# A helical minibinder on a DUF86 protein

The surface this binder covers is a long, mostly hydrophobic stretch of a DUF86 domain-containing protein from Aureimonas. Leucines, isoleucines and methionines from several target helices line it, with charged side chains along the borders. The binder has 69 residues and three helices. Helix 1 lies along the surface, while helices 2 and 3 touch its flanks.

Target sequence: MAFQRSARDRLEDIVQWGHFVADHIAGKDRSTFEADLKTQHAVIKCIEVVGEASGQLMRLLPDHATALAGLDLRAAYAIRNKLSHGYFEIAVDRLWTAASQSVPEIVAMAAAALATFDDGNAK

Starting binder: SIYLKILALVLVIEISLFLVFFDIDEDDRKKLEDAKETLKKIVAGDEEAIKKFKKSMEIFKEALEKYEN

Co-folded model of the target and the binder:
Amino acid sequence: MAFQRSARDRLEDIVQWGHFVADHIAGKDRSTFEADLKTQHAVIKCIEVVGEASGQLMRLLPDHATALAGLDLRAAYAIRNKLSHGYFEIAVDRLWTAASQSVPEIVAMAAAALATFDDGNAK
Amino acid sequence: SIYLKILALVLVIEISLFLVFFDIDEDDRKKLEDAKETLKKIVAGDEEAIKKFKKSMEIFKEALEKYEN
């Protein structure tokens, strides 16, 4: 009960903030995105929120969290450390690929996972 | 089973973000993309892919050890 509700909330955060990425890049292509620093920063922020929700979701998993605690925390720390030292070092082409391809995939998978928790998000 | 699907989903997300924020060489990028594909199959309920779960985790662990600094 408590696990499913908390996991549902984190999955909803992933879907919502992933959709914000799609909203920010709507109507853009790689070249217009590369020239648009404001949109790039907004996308980075949304991806940060997706990553944070993902880490919280992993910490809800009792059995796998024990086996993976080091891996999850190391990944989260490495990403956060990179952001604090060098948003200037993020390759814009990699950011565009993530925003246009990876994030939509993540949203689709998170939405499918939400559907299996109850008889759909339509409740 | 739902716990494993959620764990696989989290790993897909973390590998995807890792590939954005780190400059990963081509051979390691291929390994991470292959691990991500396996994990996506686990999220989709592919029971054969579950056998490769630990290998996928080890691939990501090795990449973190190599690139996290």
């Amino acid at each position: 009960m408590a696990f499913q509700r908390s996991a549902r909330d984190r999955l909803e955060d992933i879907v919502q903030w992933g959709h914000f990425v799609a909203d920010h890049i709507a109507g853009k292509d790689r070249s217009t995105f590369e020239a648009d620093l404001k949109t790039q920063h907004a996308v980075i922020k949304c991806i940060e929120v997706v990553g944070e929700a993902s880490g919280q979701l992993m910490r809800l998993l009792p059995d796998h969290a024990t086996a993976l605690a080091g891996l999850d925390l190391r990944a989260a720390y490495a990403i956060r450390n990179k952001l604090s030292h060098g948003y200037f070092e993020i390759a814009v082409d990699r950011l565009w690929t993530a925003a246009s391809q990876s994030v939509p995939e993540i949203v689709a998978m998170a939405a499918a996972a939400l559907a299996t928790f109850d008889d759909g998000n339509a409740k | 089973s739902i716990y494993l699907k959620i764990l696989a989903l989290v790993l897909v997300i973390e590998i995807s973000l890792f590939l954005v924020f780190f400059d990963i060489d081509e051979d390691d990028r291929k390994k991470l993309e292959d691990a991500k594909e396996t994990l996506k199959k686990i999220v989709a309920g592919d029971e054969e892919a579950i056998k490769k779960f630990k290998k996928s985790m080890e691939i990501f662990k090795e990449a973190l050890e190599k690139y996290e600094n």

Every structure and every effect on binding described here comes from computation, with no experiment behind it. Each mutant is built from, and compared with, the parent: the best design up to that point. Substitutions always refer to the binder.

## The flanks and the ends of helix 1

The L19A/F22P/L64I change is predicted to be neutral for binding. Binder F22 lies against target A78, I79 and K82, whereas proline meets E89 and I90. Isoleucine at 64 keeps target A75 and trades L71 and R74 for I79, and position 19 only grazes target R94 either way. Gains and losses may simply cancel.

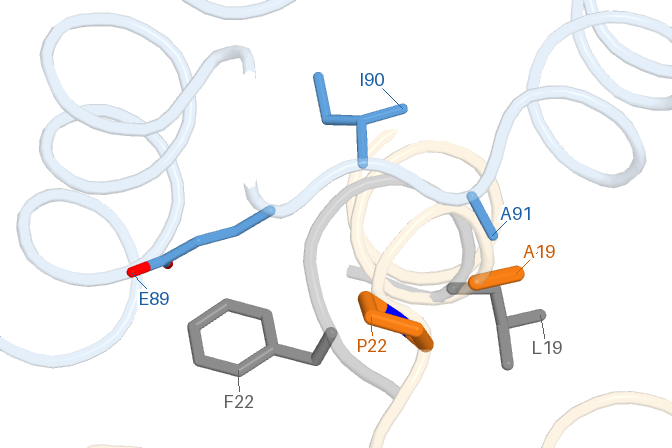
F22P and L19A near target E89, I90 and A91, with the old binder laid onto the new pose, old side chains in gray, new ones in orange and target residues in blue. Throughout, dashed lines are the polar contacts of just the one model drawn; only those that persist from model to model count as bonds in the text.

Mutant M57R behaves in the model much like the parent. Arginine rests against target L68, as methionine does, probably using the hydrocarbon stem of its side chain.

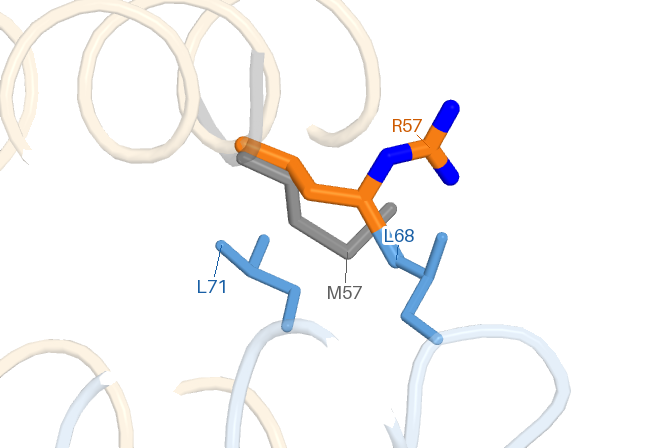
M57R beside target L68 and L71.

M57F is computed to bind neither more strongly nor more weakly. The ring contacts target L71 in place of L68, and binder I6 loses target F3. With methionine, arginine and phenylalanine all comparable, position 57 looks permissive.

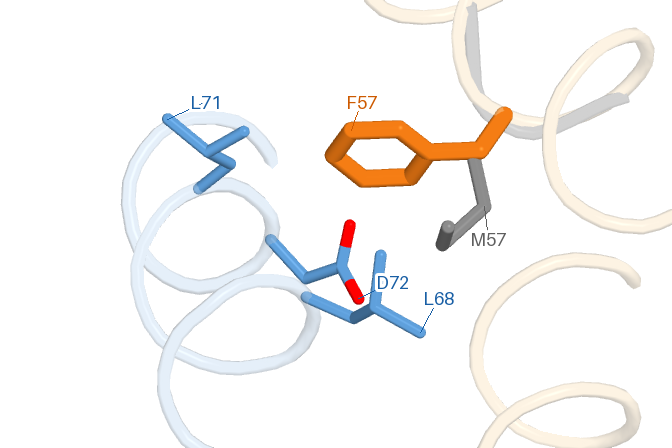
M57F with target L68, L71 and D72.

Predicted binding after K40E is essentially unchanged. Binder K40, on helix 2, forms a salt bridge with target E105 and leans on M109. Glutamate keeps the M109 contact but puts two negative charges together. The bridge may be worth little, as is common for exposed ion pairs, or a new hydrogen bond from binder E14 to target S54 may compensate.

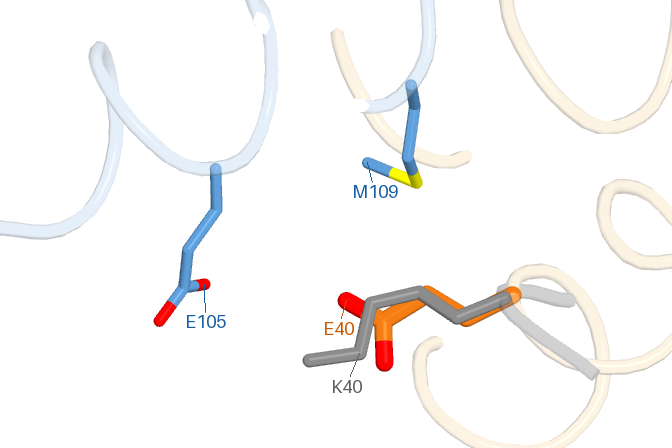
K40E next to target E105 and M109.

With I2D/L7V/F22E, predicted binding holds at the parent's level. Aspartate gives up the contact of binder I2 with target F117, and valine loses the close fit of L7 against target M58, L61 and L68. Glutamate at 22 replaces hydrophobic packing with a salt bridge to target K82, which could offset those losses.

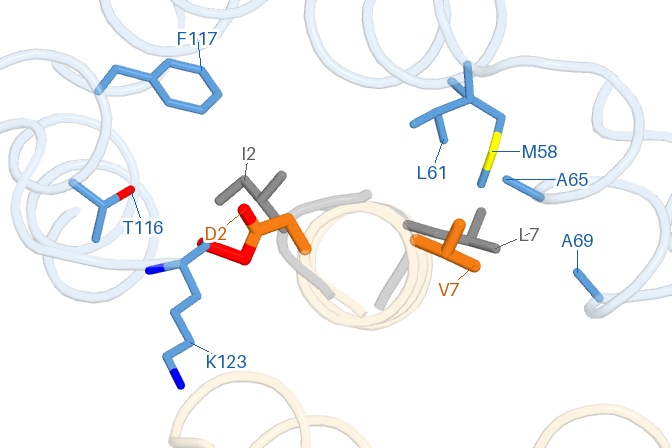
L7V and I2D, with target residues including M58, L61, A65 and F117.

## Along the face of helix 1

The S16N change has no clear effect on predicted binding. Serine only brushes target S102 and I106, while the larger asparagine settles against both. Tucking a polar amide against a partly hydrophobic surface may cost about as much as it gains.

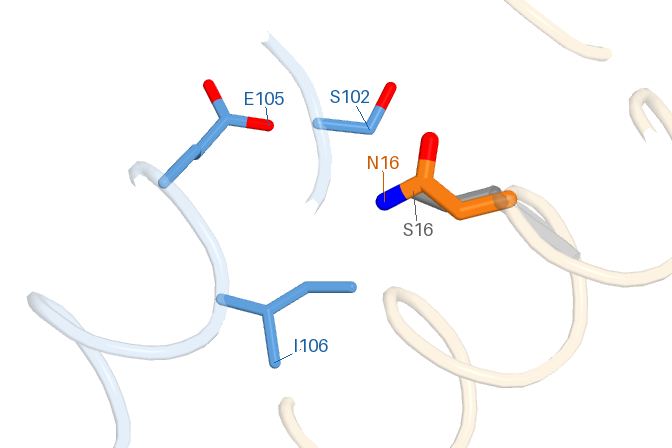
S16N near target S102, E105 and I106.

Mutant L9V is modelled as equivalent to the parent. Leucine reaches target M109 and A110, but the shorter valine makes only glancing contact in this area. Hydrogen bonds appear from binder E14 to target S54 and from binder S16 to target E105, perhaps making up the difference.

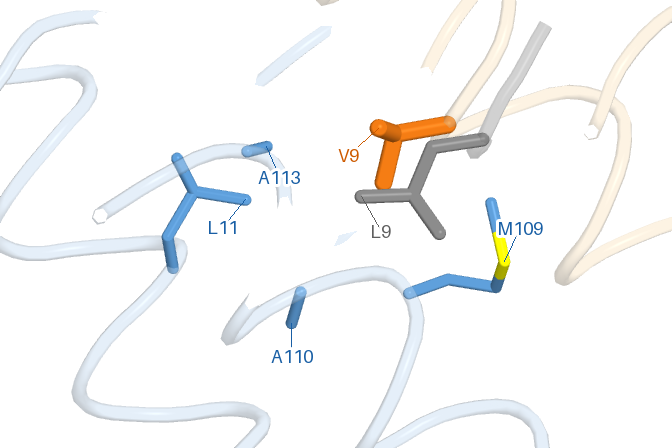
L9V with target L11, M109, A110 and A113.

V10A comes out neither stronger nor weaker in predicted binding. Alanine keeps target M58, lets go of L57 and gains a backbone hydrogen bond to S54. Binder E14 also engages target S54 and M58, so a neighbor may be covering for the smaller side chain.

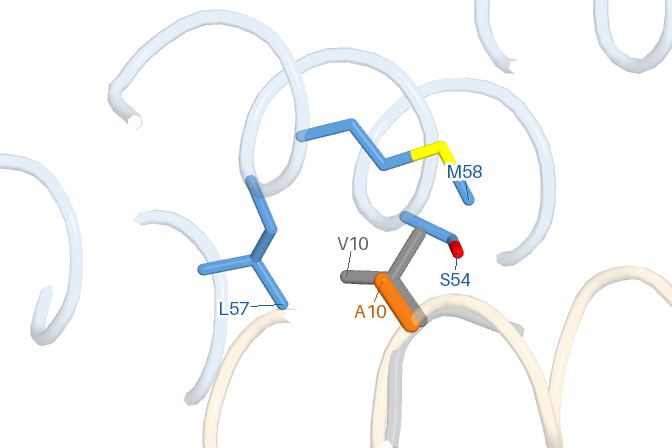
V10A facing target S54, L57 and M58.

After I6E, computed binding stays about the same. Isoleucine nestles among target F3, L57, L61 and F117, while glutamate hardly reaches L61 and F117. Binder I2 loses target F117 too. A charge here would normally be costly, and the contacts do not explain why it is tolerated.

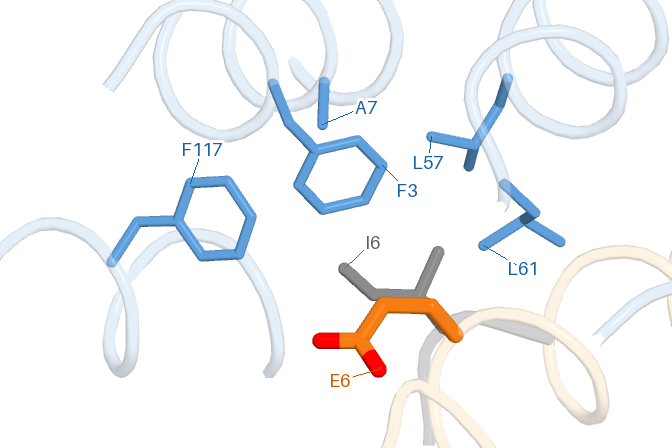
I6E among target F3, L57, L61 and F117.

Relative to the parent, E14Y/F18L/E65K leaves predicted binding where it is. Tyrosine removes a negative charge near target D72, lies across S54, M58, A75 and I79, and hydrogen-bonds to the backbone of G55. Meanwhile, position 18 loses its faint touch on target I79, and position 65 loses its salt bridge with target R74. These losses could mask a benefit from tyrosine, but no mutant separates them.

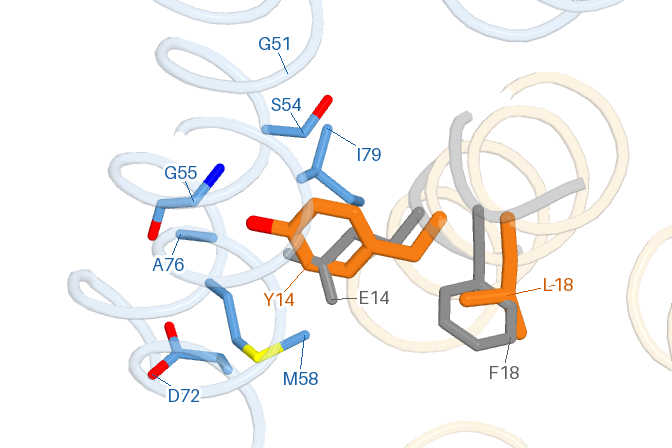
E14Y and F18L, with target residues including S54, G55, M58, D72 and I79.

The L9V/I13V/L19Y change is neutral in the prediction. Valine at 9 holds target M109 but not A110. Valine at 13 keeps target S54 and I106 and adds V50, and position 19 gains a backbone hydrogen bond to target R94. The helix appears to accommodate slightly smaller hydrophobic residues here.

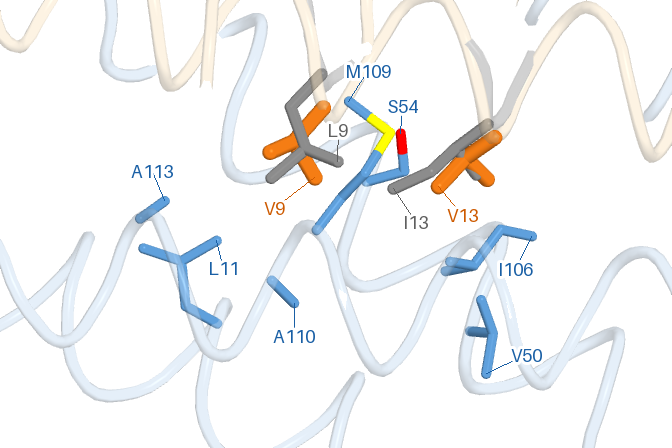
I13V and L9V near target V50, S54, I106 and M109.

Mutant L7M/V12A/D23P is expected to bind about as well as the parent. Methionine retains target L61 and L68 but loses M58, and alanine still touches target M109. Position 23 stays at the fringe of target R94. Binder L11 picks up target L68 and L71, so the hydrophobic contact seems mostly redistributed.

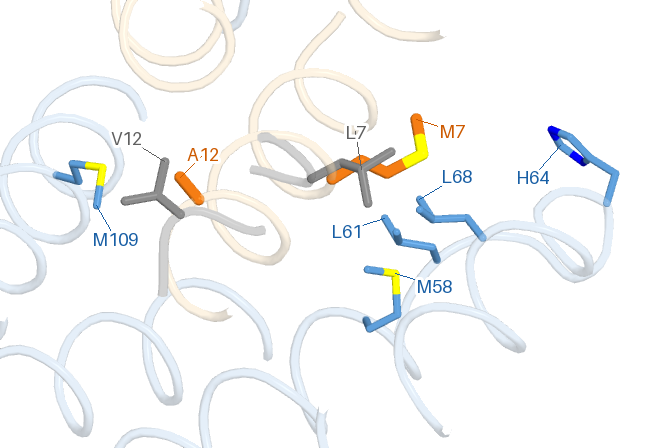
L7M and V12A with target M58, L61, H64, L68 and M109.

## Helix 3 and the second half of helix 1

K61E is predicted to bind more strongly, and it becomes the new parent. Lysine lies against target L71, whereas glutamate has no lasting partner in this model, so direct contacts do not explain the gain. One possibility is that a negative charge better suits the neighborhood of target R74, although target D72 is also nearby.

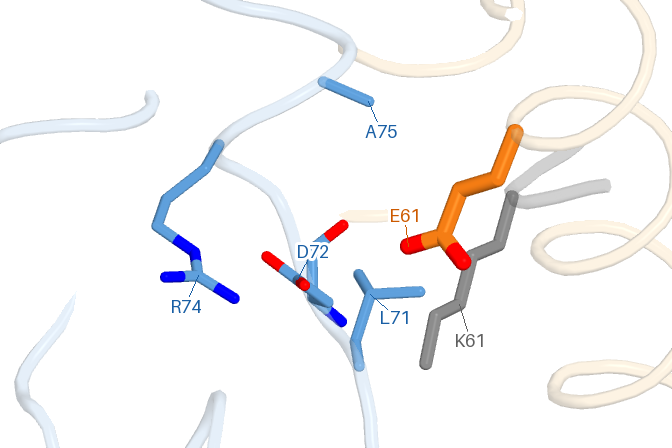
K61E near target L71, D72, R74 and A75.

Predicted binding after E14A/L19K/V20T is reduced, and the K61E parent stays. Positions 14 and 19 make only marginal contact to begin with. Binder V20, however, sits against target L95 and A98. Threonine keeps A98 and the backbone hydrogen bond to target R94, and leans on R94 as well, but loses L95. A hydroxyl in this hydrophobic spot is a plausible cause, though the other substitutions may contribute.

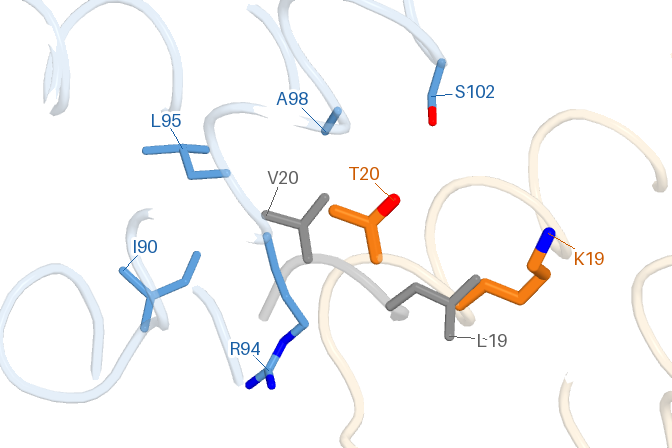
V20T and L19K by target I90, R94, L95, A98 and S102.

With V20L/F21Y/E68G, predicted binding improves, and all three substitutions join K61E in the parent. Leucine keeps the backbone hydrogen bond to target R94 and the contacts with L95 and A98, and now also packs against I47, I90 and R94. Tyrosine holds target L83 and I90 while giving up I47. Glycine at 68 makes a backbone hydrogen bond to target K82, where glutamate has no regular partner.

Binder D23 loses a salt bridge with target R94, yet the mutant still comes out ahead. Better filling of the pocket around position 20 is an appealing explanation, but the credit belongs to the three substitutions together.

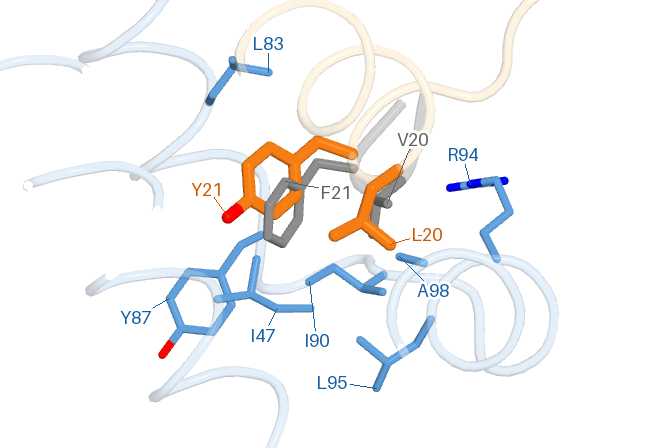
F21Y and V20L among target I47, L83, Y87, I90, R94, L95 and A98.

The E14Q change is predicted to be neutral, so it is not kept. In this parent, binder E14 forms a salt bridge with target R80. Glutamine hydrogen-bonds to target S54 instead, and binder E61 gains a salt bridge with target R74. The polar interactions seem to trade about evenly.

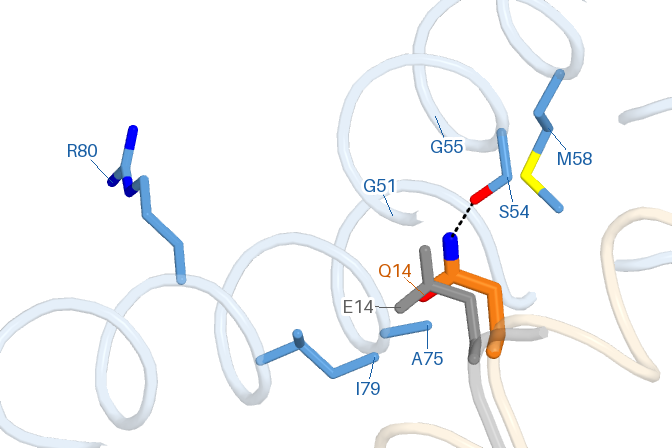
E14Q with target residues including S54, M58, I79 and R80.

## The whole interface

The best design overall is V20L/F21Y/K61E/E68G. Its predicted binding is far better than that of the starting binder, and its interface is modelled with confidence.

Final binder: SIYLKILALVLVIEISLFLLYFDIDEDDRKKLEDAKETLKKIVAGDEEAIKKFKKSMEIFEEALEKYGN

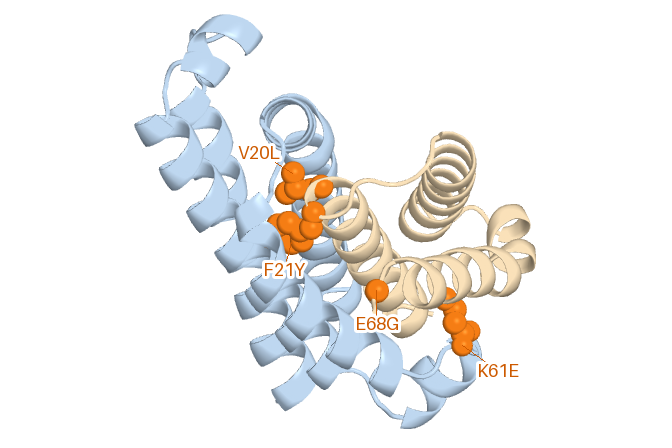
The final complex, with the target in pale blue, the binder in pale orange and side chains that differ from the start as orange spheres.

## What this target wants

The predictions favor a long hydrophobic face on helix 1. Binder I2, Y3, I6 and L7 cover the target's F3, L57, L61 and F117 patch, while L9, V10, V12 and I13 span target S54, M58, I106 and M109. This stretch tolerates smaller side chains, and even a charge at 2 or 6, but none of the mutants altering it gains anything.

At the other end, the favored combination is a larger aliphatic residue at 20, reaching target I47, I90, L95 and A98, and an aromatic at 21 against target L83 and I90. It comes with glycine at 68, whose backbone meets target K82. On helix 3, glutamate is preferred to lysine at 61, the only gain traced to a single substitution.

Positions 14, 16, 40 and 57 accept more than one kind of side chain, and an extra contact or salt bridge is no guarantee of better predicted binding. The thing to avoid is E14A/L19K/V20T, with a polar side chain at 20 the likeliest, though unproven, liability.